Target, 30S ribosomal protein S23: MRRKHHDLRLWQESMILVREIYEATEKFPRDEVYSLTNQMRRAAISVPSNIAEGAGRMGPKEFLQFLSIARGSLSELDTQIILAKDLGYLNDTRNIQNRIERIFSLFGGLMNSLKGKVAN

Starting design, an 89-residue minibinder: SEEEDFARLMNELNRLLFKILRSPTEKDVKKFIKLAIKIIRLHGKKNLSGVKLIASMVRLLAKVFPQYAKYYEEFFKFLAEWKEEVAKQ

The site was a largely helical surface of the target, combining a hydrophobic patch (Leu36, Leu83, Leu87) with acidic and other polar residues. Binder helix 1 lay against target Ser35, Gln39, Glu76 and Thr79. Binder helix 3 covered the leucines and made polar contacts with target Asp31 and Asp86.

None of these binders was made or assayed, and all structures and binding effects were computed. Each mutant of the binder was compared with the best design so far, called the reference, and its mutations were carried forward only where stated.

The first mutation, valine 64 to lysine, changed a helix 3 residue that had no stable contact with the target. Our model estimated that binding was essentially unchanged. The lysine made no stable contact either, probably because the position lay outside the interface.

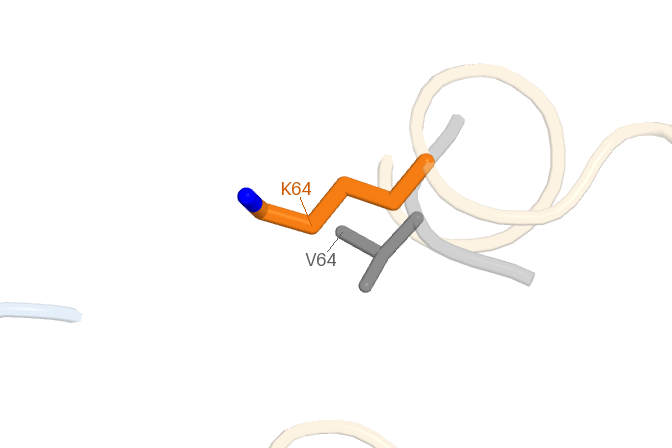
Valine 64 to lysine, with no target residue near enough to draw; close-ups show the old side chain in gray, the new one in orange and target residues in blue. The close-ups each come from a single predicted structure, whose polar contacts are dashed; the text goes by what most predictions agree on, which may be fewer bonds.

A double mutant combined phenylalanine 18 to serine with serine 49 to lysine. Phe18 had rested on target Glu76 and Thr79, while Ser49 had touched target Glu32 and formed backbone and side-chain hydrogen bonds to Asp31. Relative to the reference, predicted affinity fell sharply. No reliable binding mode emerged. Lost packing at position 18 or lost hydrogen bonding at position 49 could have been responsible, and the two were not separated.

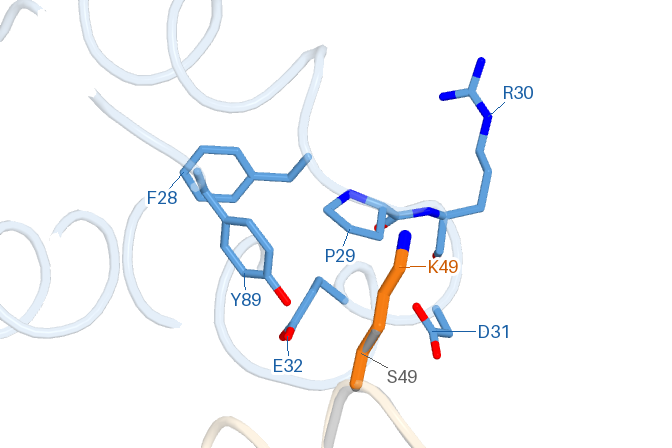
Serine 49 to lysine, overlaid on the reference pose near target Pro29, Asp31, Glu32 and Tyr89.

Phenylalanine 18 to methionine also replaced the ring lying on target Glu76 and Thr79. It was flagged for a large predicted gain in affinity and became the reference. Met18 kept both partners, and binder Glu3 gained packing against target Tyr34. The flexible methionine may have fitted this polar surface better than a rigid ring, although the contacts did not fully explain the size of the gain.

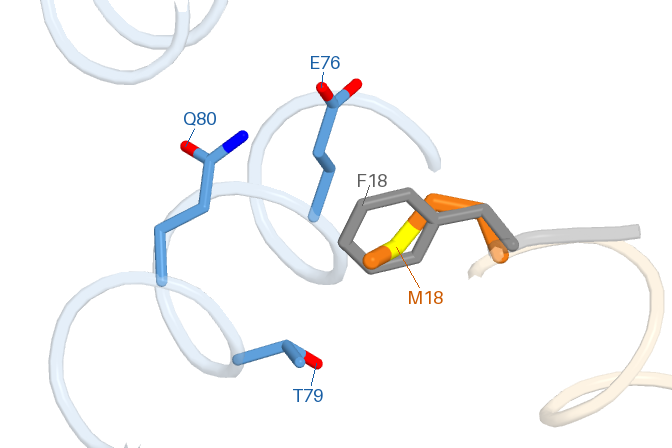
Phenylalanine 18 to methionine, with target Glu76, Thr79 and Gln80.

Leucine 17 to isoleucine altered a helix 1 residue that only grazed target Leu83. There was reason to expect much weaker binding. The model could not place the mutant with confidence. So slight a contact did not explain the loss, but branching close to the backbone may have disturbed the helix or its packing within the binder.

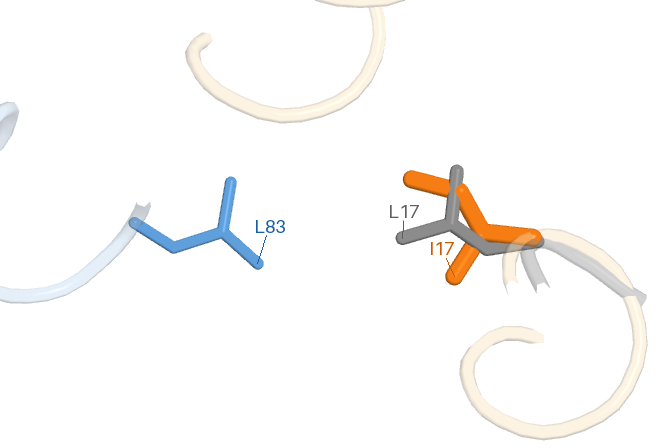
Leucine 17 to isoleucine, overlaid on the reference pose beside target Leu83.

Serine 56 to glutamate replaced a helix 3 residue that hydrogen-bonded to target Asp86 and lay against Leu87. Our model estimated that binding was greatly diminished. The bound arrangement was uncertain, but a longer, negatively charged side chain could have been both crowded there and repelled by the aspartate.

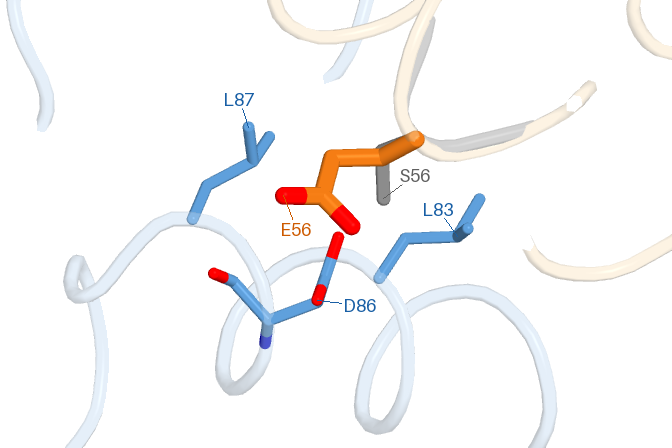
Serine 56 to glutamate, overlaid on the reference pose with target Leu83, Asp86 and Leu87.

Asparagine 11 to aspartate added a charge to helix 1 where the amide had lightly touched target Asn38, Gln39 and Arg42. With the reference as the baseline, predicted affinity was far lower. No dependable complex was obtained, although the nearby arginine might have seemed a natural partner for an acid. Loss of the amide's hydrogen-bond donor was one possible cause.

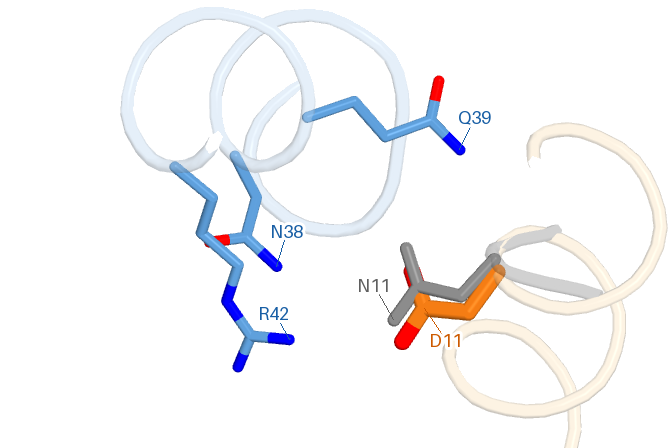
Asparagine 11 to aspartate, overlaid on the reference pose with target Asn38, Gln39 and Arg42.

Alanine 7 to lysine was paired with leucine 60 to phenylalanine. Ala7 in helix 1 had sat against target Tyr34, and Leu60 in helix 3 against target Leu83. The pair was flagged for a large predicted loss of affinity, and its contacts could not be assigned. Both mutations added bulk at existing contacts, so either might have pushed the surfaces apart.

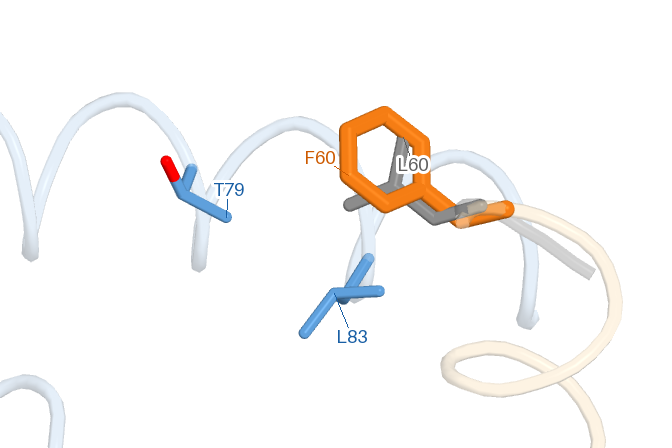
Leucine 60 to phenylalanine, overlaid on the reference pose with target Thr79 and Leu83.

Serine 56 to glutamine put a neutral amide in place of the hydroxyl beside target Asp86 and Leu87. Binding was expected to be much weaker, and the model found no convincing pose. Because glutamine fared as glutamate had, side-chain size seemed a likelier common cause than charge.

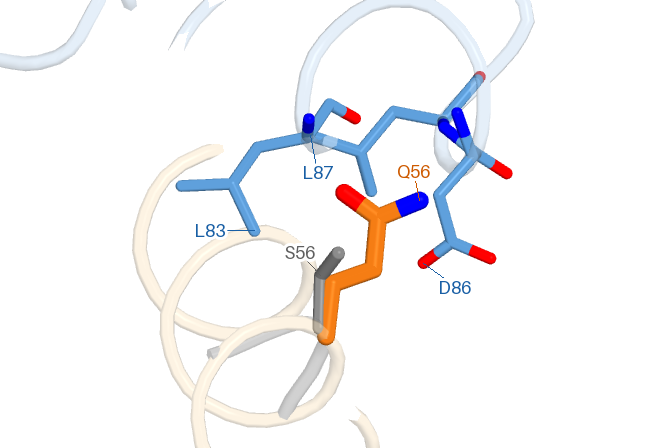
Serine 56 to glutamine, overlaid on the reference pose with target Leu83, Asp86 and Leu87.

Leucine 21 to threonine shortened a helix 1 side chain that leaned on target Thr79. Our model estimated that this diminished binding. Thr21 made no persistent contact with the target, suggesting that leucine's nonpolar reach was useful at this end of the helix.

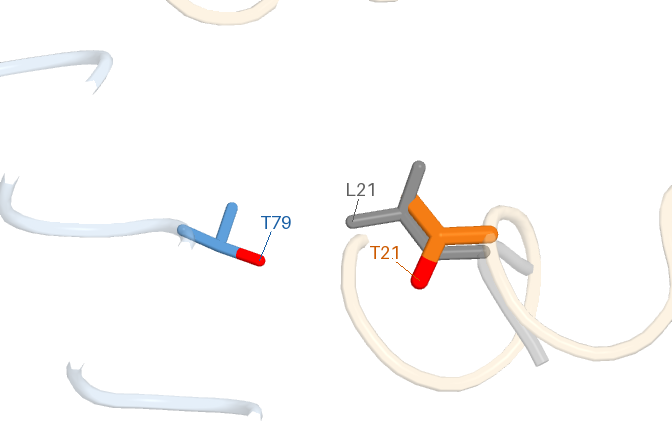
Leucine 21 to threonine, with target Thr79.

Glutamate 3 to histidine changed a residue near the start of helix 1 that both packed against and hydrogen-bonded to target Tyr34. Predicted affinity stayed near the level of the reference. His3 kept the packing without the hydrogen bond, which implied that the bond contributed little.

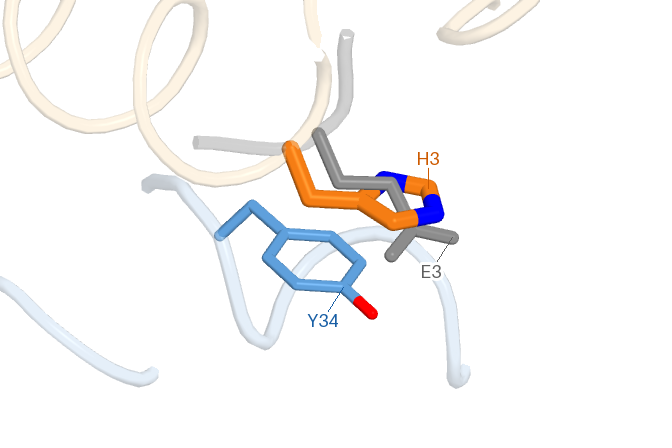
Glutamate 3 to histidine, with target Tyr34.

Asparagine 11 to phenylalanine was combined with methionine 18 to isoleucine. Asn11 had brushed target Asn38, Gln39 and Arg42, and Met18 had covered target Glu76 and Thr79. The prediction flagged a large loss of affinity and gave no trustworthy pose. A bulky ring among polar residues, a less adaptable branched residue at position 18, or both could have accounted for it.

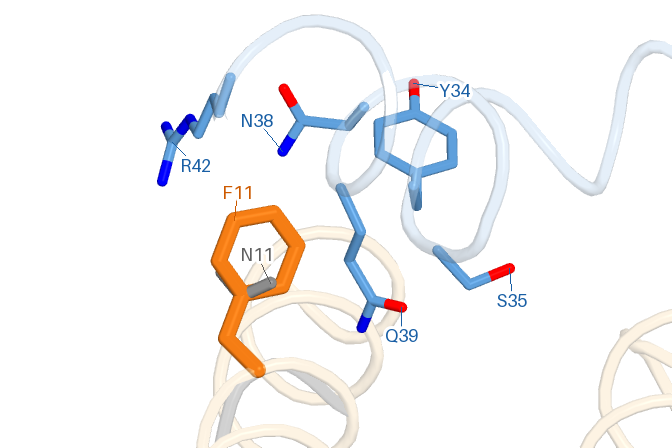
Asparagine 11 to phenylalanine, overlaid on the reference pose with target Tyr34, Ser35, Asn38, Gln39 and Arg42.

Methionine 57 to tyrosine changed a helix 3 residue seated on target Leu83. There was reason to expect far weaker binding. The new contacts could not be established, but a rigid ring with a polar tip may have fitted the leucine patch poorly.

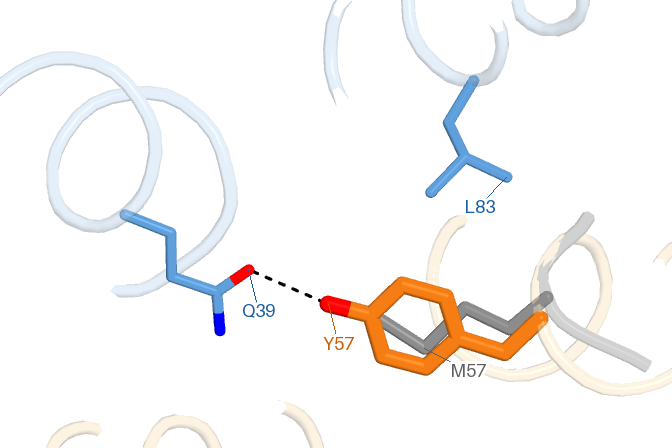
Methionine 57 to tyrosine, with target Gln39 and Leu83.

Methionine 57 to phenylalanine placed a ring without the hydroxyl at the same contact with target Leu83. Our model estimated a severe drop in binding, again without a well-defined complex. The two mutants together pointed to the bulk and shape of the ring as the likely problem.

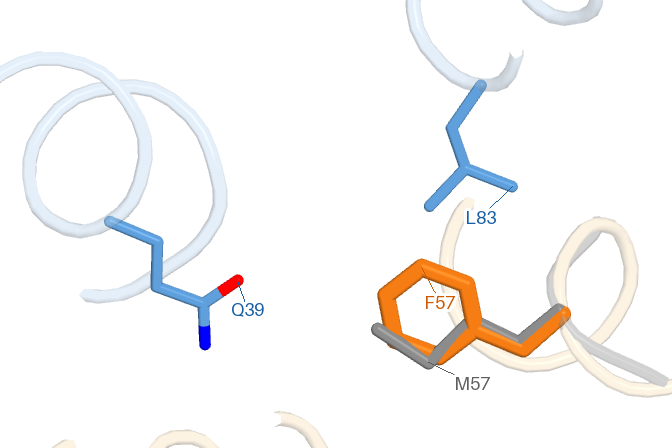
Methionine 57 to phenylalanine, overlaid on the reference pose with target Gln39 and Leu83.

Alanine 7 to glutamine lengthened the small side chain that met target Tyr34. Against the reference, computed affinity was about the same. Gln7 only skimmed target Val33 and Ser35. Binder Glu3 also lost its packing against target Tyr34, and binder Met10 its backbone hydrogen bond to target Gln39, so this end of the interface appeared to tolerate some rearrangement.

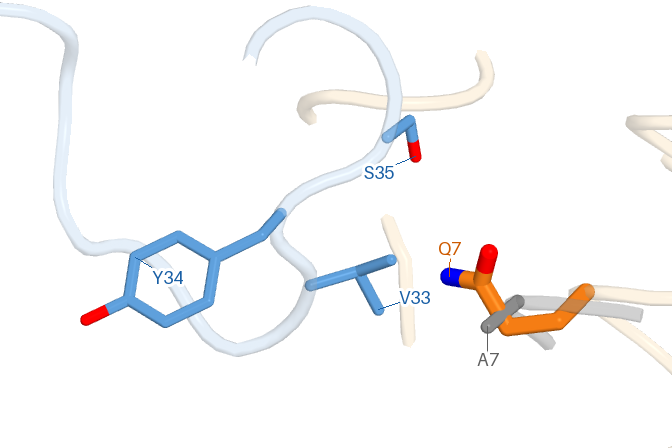
Alanine 7 to glutamine, with target Val33, Tyr34 and Ser35.

Leucine 48 to proline came together with serine 56 to alanine. Leu48, at the start of helix 3, had marginal contact with target Asp31, while Ser56 engaged target Asp86 and Leu87. The pair was flagged for a predicted gain in affinity, and both mutations entered the reference. Pro48 still only grazed target Asp31, and Ala56 kept the contact with target Leu87 while giving up the hydrogen bond. Proline often suits the first turn of a helix, and alanine is small, nonpolar and helix-favoring, so either could have helped.

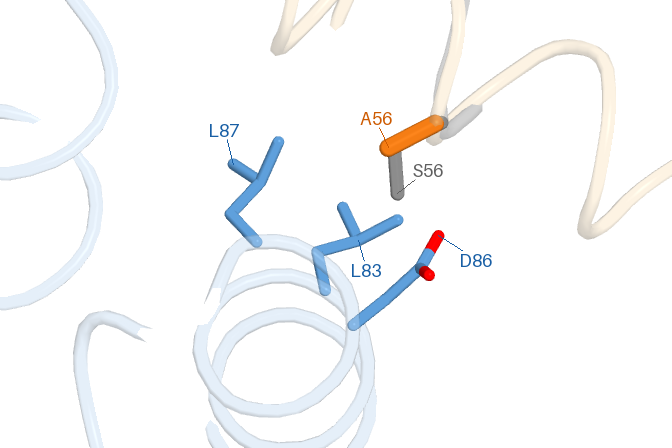
Serine 56 to alanine, with target Leu83, Asp86 and Leu87.

Leucine 17 to proline changed the helix 1 residue in glancing contact with target Leu83. Binding was expected to be far weaker, and the mutant had no reliable placement. Unlike position 48, this position lay well inside a helix, where proline probably broke the backbone hydrogen bonding. As with isoleucine, the cost may have come through the binder's own structure.

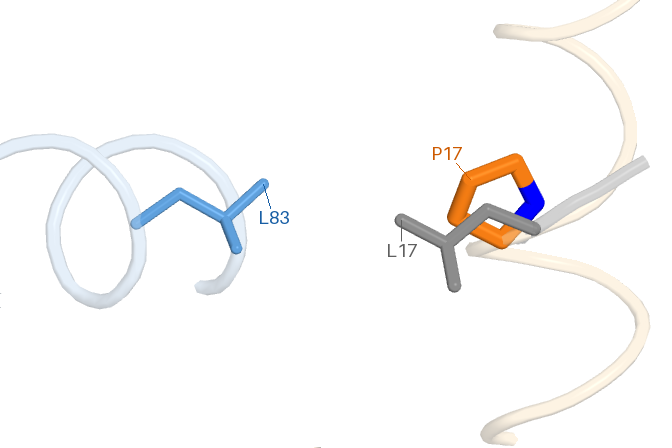
Leucine 17 to proline, overlaid on the reference pose beside target Leu83.

Lysine 52 to leucine removed a charge from helix 3 at a faint contact with target Leu87. Our model estimated that binding was greatly reduced. No credible complex was produced, and the original contact did not explain why. The lysine may have offered general charge complementarity to this acidic site.

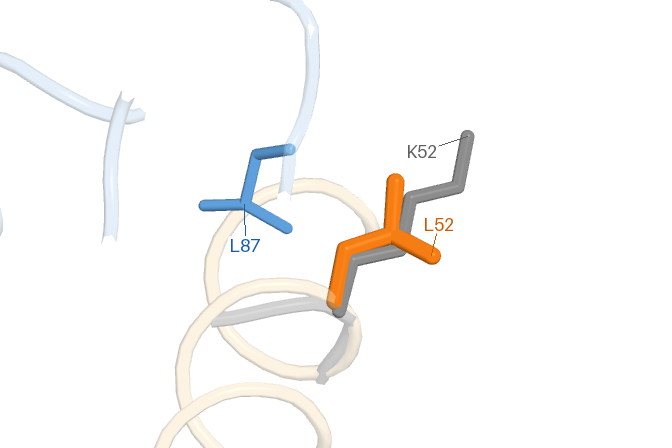
Lysine 52 to leucine, overlaid on the reference pose beside target Leu87.

Asparagine 47 to phenylalanine altered the loop before helix 3, where the asparagine had scarcely reached target Asp31. Predicted affinity rose above that of the reference, which this mutant replaced. Phe47 packed against target Tyr34, while binder Glu3 lost its hydrogen bond to that residue. Contact between the two aromatic side chains probably outweighed a bond that had already seemed dispensable.

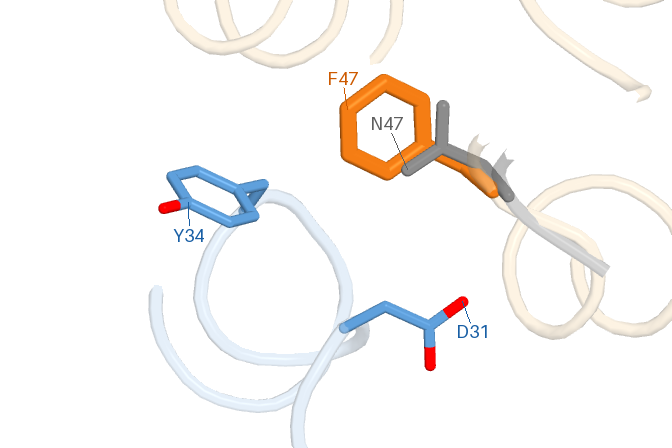
Asparagine 47 to phenylalanine, with target Asp31 and Tyr34.

Phenylalanine 6 to glutamate replaced a helix 1 ring that lay against target Tyr34 and Ser35. It was flagged for a large predicted loss of affinity. Glu6 made no lasting contact with the target. Binder Ala7 lost its packing against target Tyr34, and binder Met10 lost both its contact with target Ser35 and its backbone hydrogen bond to Gln39, although binder Met18 newly reached target Ser75. The ring appeared to hold this part of the helix against the target.

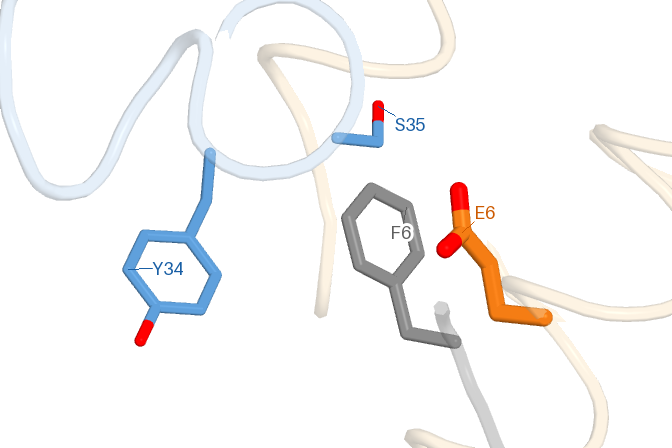
Phenylalanine 6 to glutamate, with target Tyr34 and Ser35.

The best design overall carried phenylalanine 18 to methionine, asparagine 47 to phenylalanine, leucine 48 to proline and serine 56 to alanine. It was predicted to bind far better than the starting design, and its interface was modelled with confidence.

Final sequence: SEEEDFARLMNELNRLLMKILRSPTEKDVKKFIKLAIKIIRLHGKKFPSGVKLIAAMVRLLAKVFPQYAKYYEEFFKFLAEWKEEVAKQ

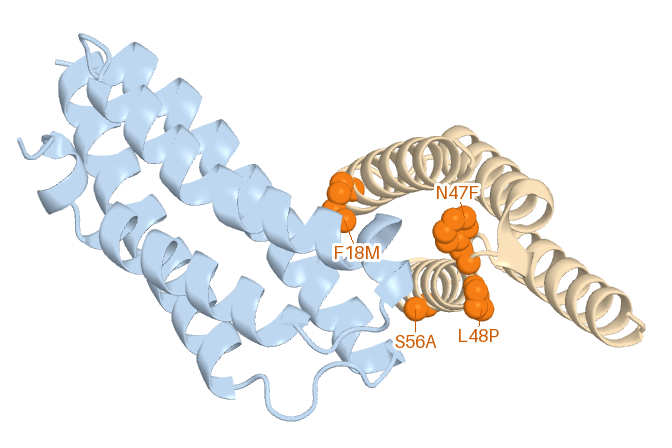
The whole final complex, with the target in pale blue, the binder in pale orange and the side chains that differ from the start as orange spheres.

Along binder helix 1 and the loop before helix 3, the predictions favored aromatic Phe6 and Phe47 against target Tyr34, flexible Met18 across target Glu76 and Thr79, and Leu21 reaching target Thr79. Over the target's leucine patch, the favored design placed nonaromatic hydrophobic residues, Leu53, Met57 and Leu60, with a small residue at position 56, where alanine was favored jointly with Pro48. Its hydrogen bonds linked binder Asn11 and Met10 to target Gln39, binder Asn14 to target Glu76, and binder Ser49 to target Asp31, while binder Arg59 formed a salt bridge with target Asp86. Several of these residues were never varied alone, so their individual contributions remained uncertain.

Binder positions 3 and 64 tolerated the mutations tried, and position 7 tolerated glutamine. The predictions disfavored rings at position 57, long polar side chains at 56, acids at 6 or 11, isoleucine or proline at 17, threonine at 21, and leucine in place of Lys52.